# Minibinder substitutions against an Enterococcus iron chaperone

The target is an iron chaperone from Enterococcus, or possibly one domain of it.

Target sequence: MDAYLHAQPLARQEILTKVRQLIRQGAPEAIEKISYGMPTFWQGENVVHFANFKHHLGFYPTPEAISHFANQLTDYKTSKGAVQFPYSQAIPYELIGDITRWKVAQMEKK

Starting binder sequence: SAEIERRINRRIKETLEKAGNNEDLREKLILSVMGILAAGSPGYVSELFALFDQSDKEVAAASQ

A model of the two together, with the target as the first chain:
């Protein structure tokens, strides 16, 4: 996790560190690792992934989360398990935290 | 298994490194990987390795 963040452009490291912090707060029992070339939070299975791109943050909270939060994601580009948050807009830190907490709650309910 | 997962992560890392600063190729690879995983097919390992081989060809072609 740290090596990935430190390899990113300095202009993005503050945003990505805050994203990491909000996800960690939403998934306090999760282990941070790299899976599929991406920062990953893992708690018995993958909770969420994220990745930095030049113009957007990629967020990968699984298809169920994208479907559940669809009404709050209408302004973003989405696919079956992915959403793009452009850096030209404010990064929705609270929403990222909400999605993460929802994912953990679903995983704990079974 | 652990060996298969290690091979998958190694191939992804190598393919992303070859893509370098080509953000379109990097994002295409990641979205394709996430799409294969989301589909949950029993053959997902074979699909991932086929994707990596195709991505290597696309990266090589784009570096011209």
């Amino acid at each position: 996790m740290d090596a990935y963040l430190h390899a990113q452009p300095l202009a993005r490291q503050e945003i990505l560190t805050k994203v990491r912090q909000l996800i960690r707060q939403g998934a306090p029992e999760a282990i941070e690792k790299i899976s599929y070339g991406m920062p990953t939070f893992w708690q018995g299975e993958n909770v969420v992934h994220f990745a930095n791109f030049k113009h957007h943050l990629g967020f990968y909270p699984t298809p169920e989360a994208i479907s559940h939060f669809a009404n709050q994601l209408t302004d973003y580009k989405t696919s079956k398990g992915a959403v793009q948050f452009p850096y030209s807009q404010a990064i929705p830190y609270e929403l990222i935290g909400d999605i993460t907490r929802w994912k953990v709650a679903q995983m704990e309910k079974k | 298994s652990a060996e298969i997962e290690r091979r998958i992560n190694r191939r992804i890392k190598e393919t992303l490194e070859k893509a370098g600063n080509n953000e379109d190729l990097r994002e295409k690879l990641i979205l394709s990987v996430m799409g294969i995983l989301a589909a949950g097919s029993p053959g997902y390992v074979s699909e991932l390795f086929a994707l990596f081989d195709q991505s290597d060809k696309e990266v090589a072609a784009a570096s011209q």

All structures and binding outcomes here are computational predictions, and none has been measured.

## The Tyr36 and Phe53 patches

Step 1 combines I12V, E23N and E27V. Binder Ile12 rests on target Tyr36, Glu23 lies against target Phe53 and Lys54 and hydrogen-bonds to the Lys54 backbone, and Glu27 contacts Phe53 while hydrogen-bonding to target His56 and Gln84. Predicted binding is stronger, and the variant becomes the working design. Val12 stays on Tyr36, Asn23 keeps the Lys54 contacts, and Val27 sits against Phe53 and His56, although binder Met34 leaves Tyr36. Nonpolar valine may suit those rings, but no single substitution can be credited.

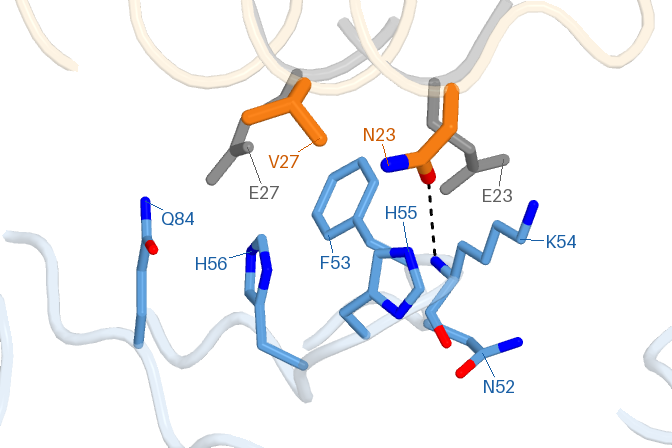
E27V and E23N near target Phe53, Lys54, His56 and Gln84, with old side chains gray, new ones orange and target residues blue. Throughout, dashed lines are the polar contacts of just the one model drawn; a bond that most other predictions lack is treated as absent in the text.

Step 2, V33L, alters a valine in the binder's second helix that contacts target Tyr36. The substitution is predicted to boost binding and is carried forward. Leu33 meets the same tyrosine, and its extra carbon probably covers the ring more fully.

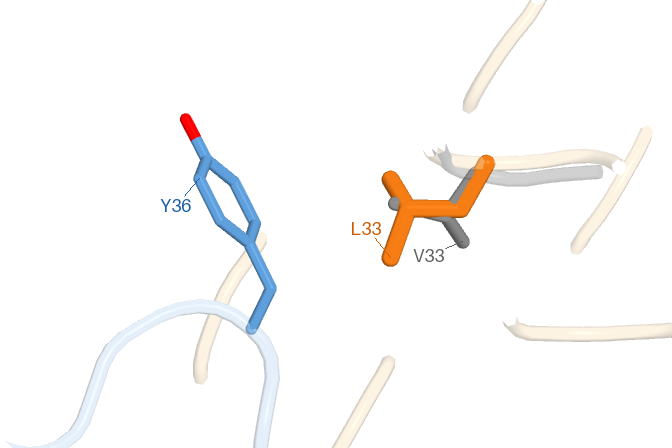
V33L beside target Tyr36.

## The second helix and its neighbors

In step 3, L31V replaces a binder leucine that only grazes target Tyr60, Ser79, Ala82 and Gln84. The variant ranks lower, so Leu31 stays. Val31 retains just a faint contact with Ser79, suggesting that it is too short to reach the rest of this largely polar patch.

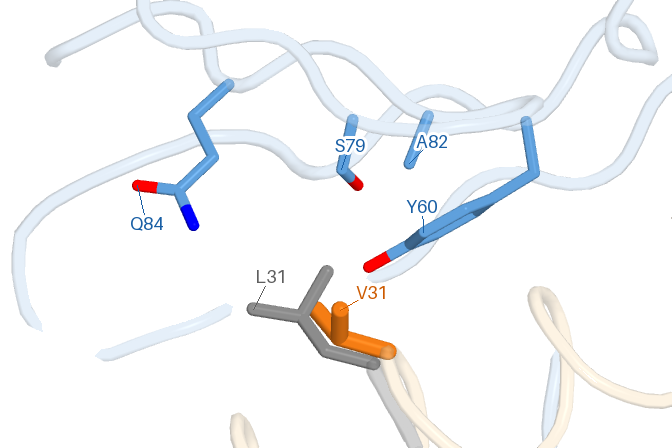
L31V near target Tyr60, Ser79, Ala82 and Gln84.

Step 4 introduces I8L, L37I and A39V. Binder Ile8 and Leu37 both lean on target Tyr36, while Ala39 brushes target Lys80. The result is a poorer predicted binder and is set aside. Ile37 and Val39 keep their predecessors' contacts, but Leu8 hardly reaches Tyr36. That looser fit could contribute, as could the addition of two beta-branched residues, which helices tend to disfavor.

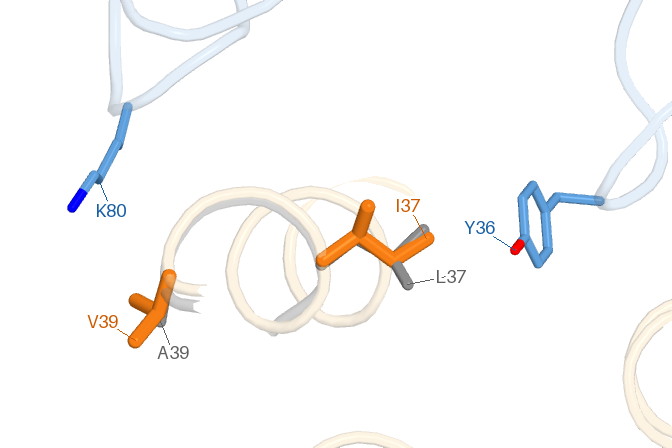
L37I and A39V with target Tyr36 and Lys80.

Step 5 is I8K, at the first-helix isoleucine that rests on target Tyr36. Predicted binding is far weaker, and Ile8 is retained. The variant cannot be placed on the target with confidence, so its contacts are unknown. A charged, flexible lysine is plausibly a poor substitute in the nonpolar cluster around the tyrosine.

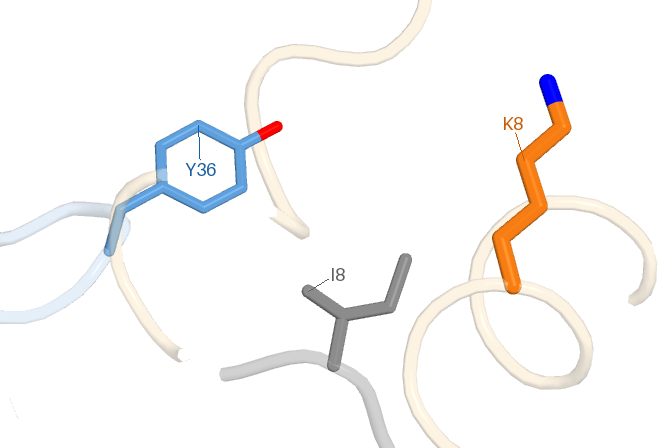
I8K beside target Tyr36, with the variant laid onto the earlier design's pose.

Step 6, V27K, changes the binder valine lying against target Phe53 and His56. This variant is inferior by the score and is dropped. Lys27 contacts both rings, and binder Arg26 gains a hydrogen bond to the backbone of target Asn52. The contacts do not explain the decline, though a positive charge may be unwelcome here.

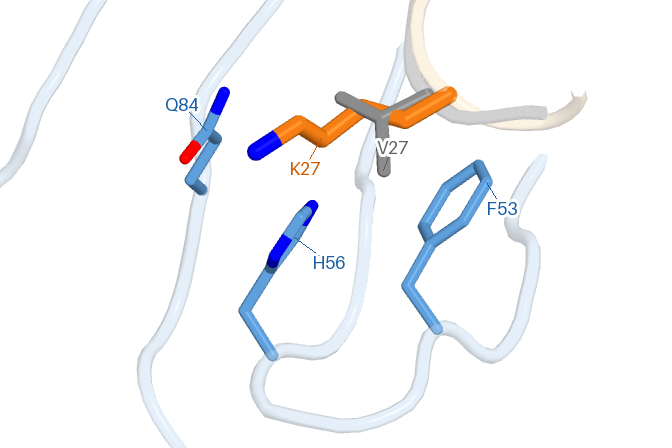
V27K near target Phe53, His56 and Gln84.

Step 7 brings together L16N, L33W and A38Y. Binder Leu16 lightly touches target Gly37, Leu33 sits on target Tyr36, and Ala38 fits against target Pro63 and Lys80. The set is predicted to diminish binding greatly and is not kept. No reliable pose emerges. The two large aromatics may crowd the interface, or Asn16 may unsettle the binder's helices, but these effects cannot be separated.

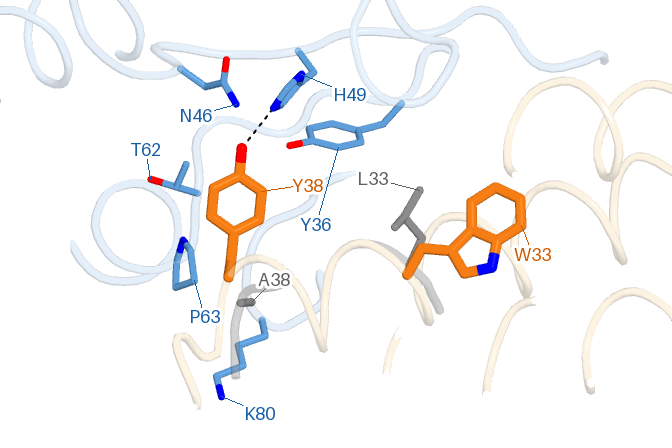
A38Y and L33W with target Tyr36, Pro63, Lys80 and nearby residues.

Step 8 comprises N9Q, V27A and A38W. Binder Asn9 hydrogen-bonds to the backbone of target Tyr36, Val27 contacts target Phe53 and His56, and Ala38 contacts target Pro63 and Lys80. The variant ranks far lower, leaving the working design unchanged. Gln9 preserves the hydrogen bond and also rests on Tyr36, while Ala27 loses His56. Trp38 spreads over target Tyr60, Thr62, Pro63 and Gly81, and binder Met34 loses Tyr60. The tryptophan may disrupt existing packing, although it is not tested alone.

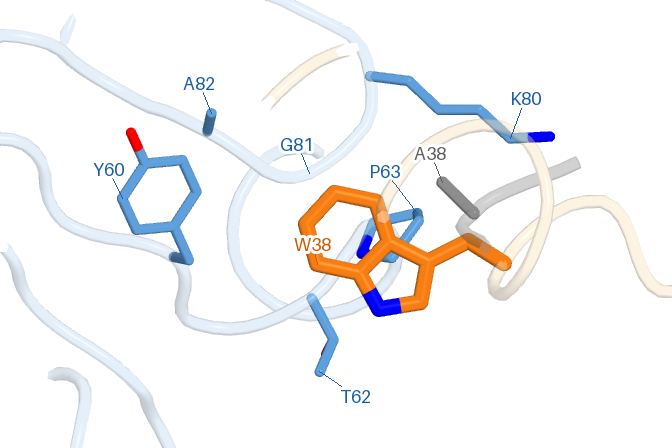
A38W among target Tyr60, Thr62, Pro63, Lys80 and Gly81.

## The surface around Tyr60

Step 9, L31E, returns to the binder leucine that skims target Tyr60, Ser79, Ala82 and Gln84. Predicted binding is far stronger, and Glu31 enters the working design. The glutamate both lies against Tyr60 and hydrogen-bonds to it, while binder Arg26 gains a bond to the target Asn52 backbone. Glutamate probably has the reach that valine lacks and the polar tip that leucine lacks. The Arg26 bond is a less convincing explanation, since it also appears with V27K.

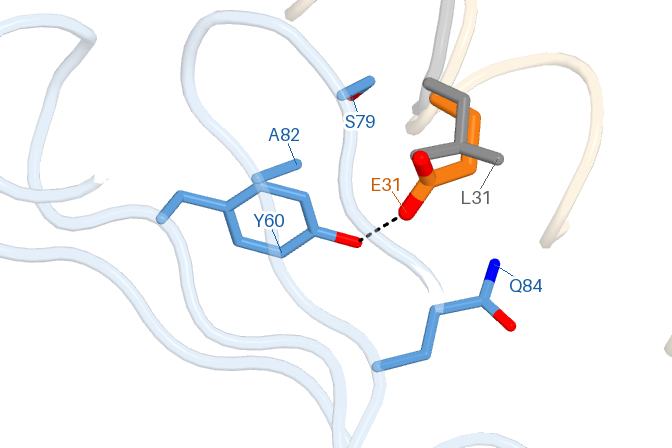
L31E near target Tyr60, Ser79, Ala82 and Gln84.

In step 10 the substitutions are E31K, L37V and A39K. Binder Glu31 is bonded to target Tyr60, Leu37 rests on target Tyr36, and Ala39 grazes target Lys80. This is a much poorer predicted binder and is discarded. Lys31 finds no stable partner, whereas Val37 and Lys39 keep the earlier contacts. Binder Met34 regains Tyr36, and Arg26 loses its bond to target Asn52. Loss of the Tyr60 hydrogen bond is a likely cause, in line with step 9, though the other substitutions may contribute.

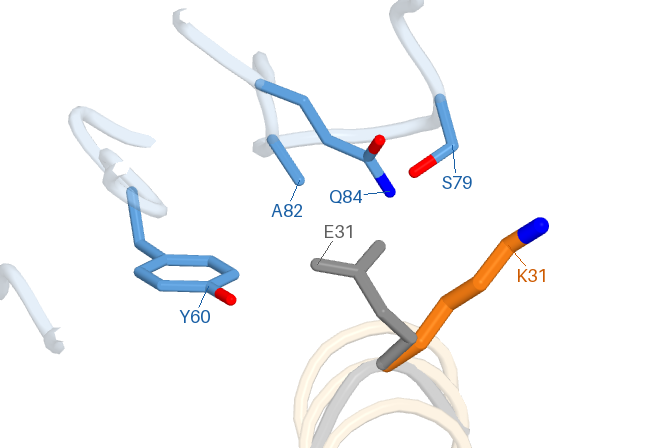
E31K near target Tyr60, Ser79, Ala82 and Gln84.

## The first helix and the Ser35 to Gly37 segment

Step 11, N9R, replaces the binder asparagine that hydrogen-bonds to the target Tyr36 backbone. The variant is far inferior by the score, and Asn9 remains. Arg9 forms no such bond and lies close to target Lys33, while binder Ile8 loses Tyr36. Repulsion between the two positive charges may disturb the seating of the first helix.

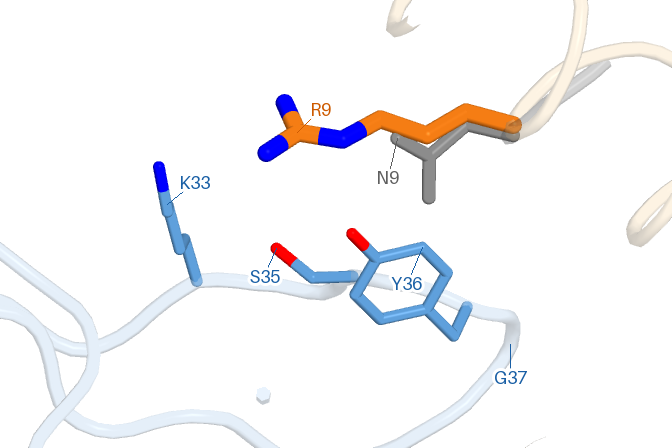
N9R near target Lys33, Ser35, Tyr36 and Gly37.

Step 12 makes L16M at a binder leucine in marginal contact with target Gly37. The substitution is predicted to diminish binding and is not adopted. Met16 has no persistent contact with the target. So small a contact change explains little, and leucine may instead help hold the binder's helices together.

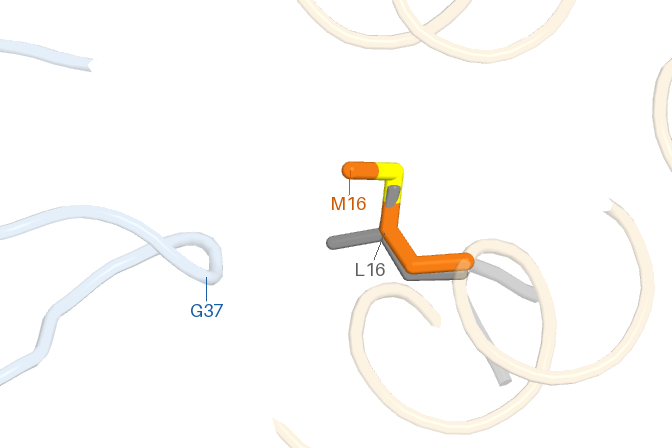
L16M near target Gly37.

Step 13 is N9M, again at the binder asparagine bonded to the target Tyr36 backbone. Predicted binding is essentially unchanged, and the working design keeps Asn9. Met9 gives up the hydrogen bond but lies against target Ser35 and Tyr36. Packing can apparently replace the bond, which suggests that the cost of arginine comes from its charge or bulk.

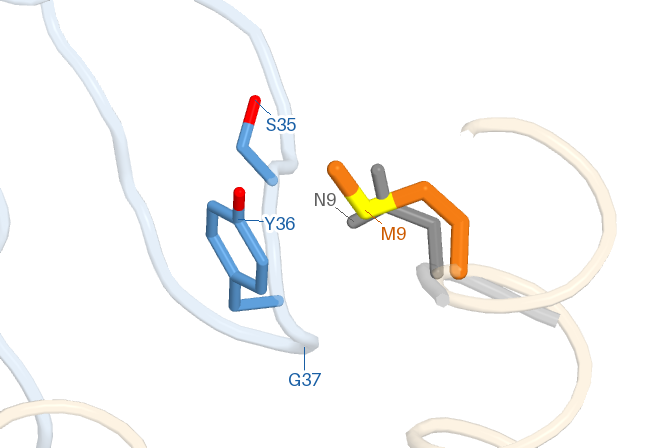
N9M near target Ser35, Tyr36 and Gly37.

In step 14, V12L enlarges a binder valine that rests on target Tyr36. The variant ranks lower, so Val12 stays. Leu12 still meets the tyrosine, and binder Asn9 now leans on it too. These contacts do not account for the result, but the shape that helps at position 33 may fit less well here.

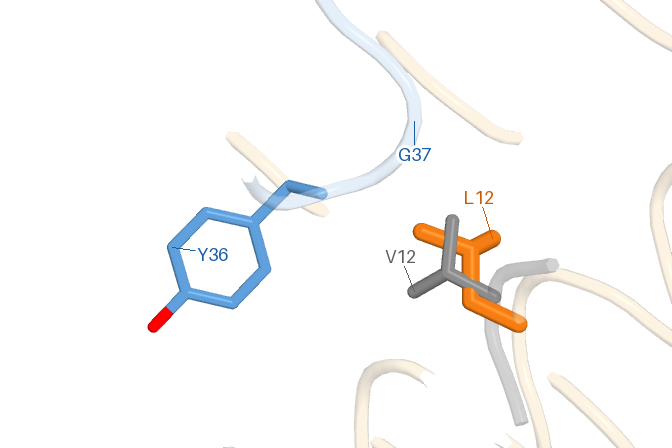
V12L beside target Tyr36 and Gly37.

## The Pro63 and His56 edges

Step 15 combines E5N, L16M and A38S. Binder Glu5 and Leu16 brush target Tyr36 and Gly37, respectively. Ala38 sits against target Pro63 and Lys80, and its backbone hydrogen-bonds to that lysine. Predicted binding is weaker, and the set is left out. Asn5 and Met16 make no lasting contacts, Ser38 keeps the packing without the hydrogen bond, and binder Arg26 loses its bond to target Asn52. Because L16M alone also ranks lower, the effects of the other two remain uncertain.

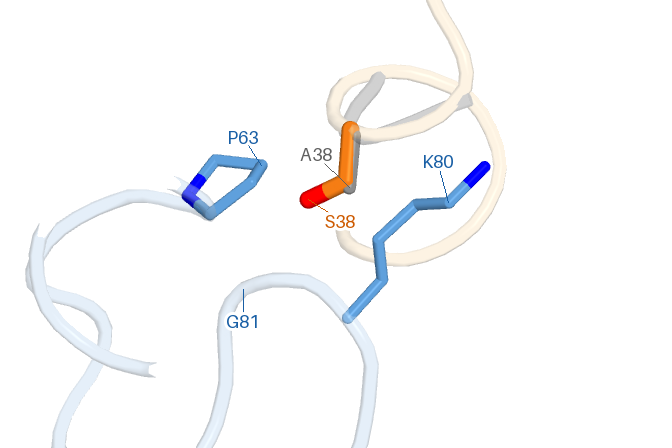
A38S near target Pro63, Lys80 and Gly81.

Step 16 introduces V27E, G35R and D56E. Binder Val27 contacts target Phe53 and His56, while binder Gly35 and Asp56 have no steady target partners. The variant ranks about level with the working design, which is retained. Glu27 meets both rings, and Arg35 and Glu56 remain unengaged. Binder Glu31 gains a hydrogen bond to target Gln84, but Asn23 loses its bond to target Lys54, and Arg26 loses target Asn52 and Phe53. These changes may offset each other, so valine is not clearly essential at position 27.

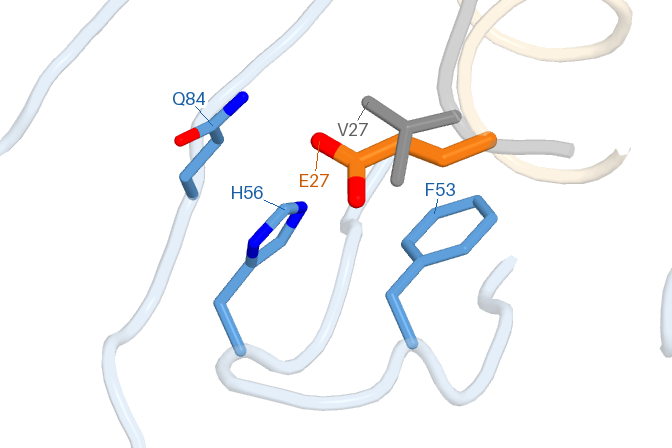
V27E near target Phe53, His56 and Gln84.

## The complex as a whole

The best design overall is the one from step 9, carrying I12V, E23N, E27V, L31E and V33L. It is a far better predicted binder than the starting design, and its interface is modelled with confidence.

Final binder sequence: SAEIERRINRRVKETLEKAGNNNDLRVKLIESLMGILAAGSPGYVSELFALFDQSDKEVAAASQ

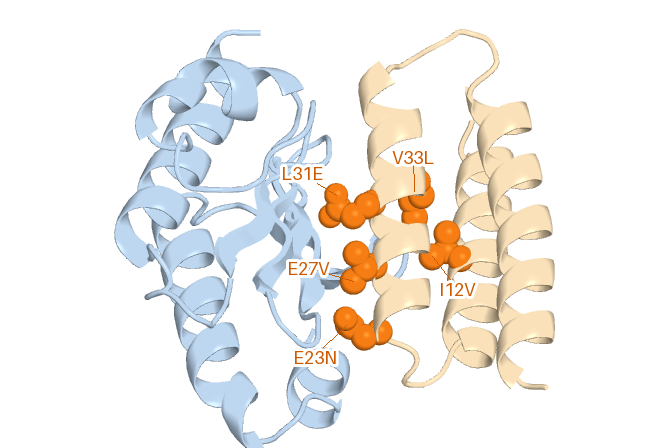
The whole final complex, with the target pale blue, the binder pale orange and side chains that differ from the start as orange spheres.

The predictions favor an aliphatic cluster around target Tyr36, supplied by binder Ile8, Val12, Leu33 and Leu37. Fit depends on position, with leucine preferred to valine at 33 and the reverse at 12. Beside this cluster, binder position 9 accepts either a hydrogen-bonding asparagine or a packing methionine, and position 16 favors leucine over methionine.

At target Tyr60, the predictions favor a binder side chain at position 31 that can reach the ring and accept a hydrogen bond, with glutamate giving the largest gain. Binder Ile30 and Met34, neither of them varied, provide nonpolar packing against target Met38 and Tyr60. Toward target Phe53 and His56, binder position 27 takes valine and appears to tolerate glutamate, while Asn23 and Arg26 bond to the backbones of target Lys54 and Asn52. A small alanine at binder position 38 fits against target Pro63 and Lys80.

The predictions disfavor positive charge at binder positions 8, 9 and 27, and a short nonpolar side chain at 31. Lysine at 31 and large aromatics at 33 or 38 also look unfavorable, though that evidence comes only from combined substitutions.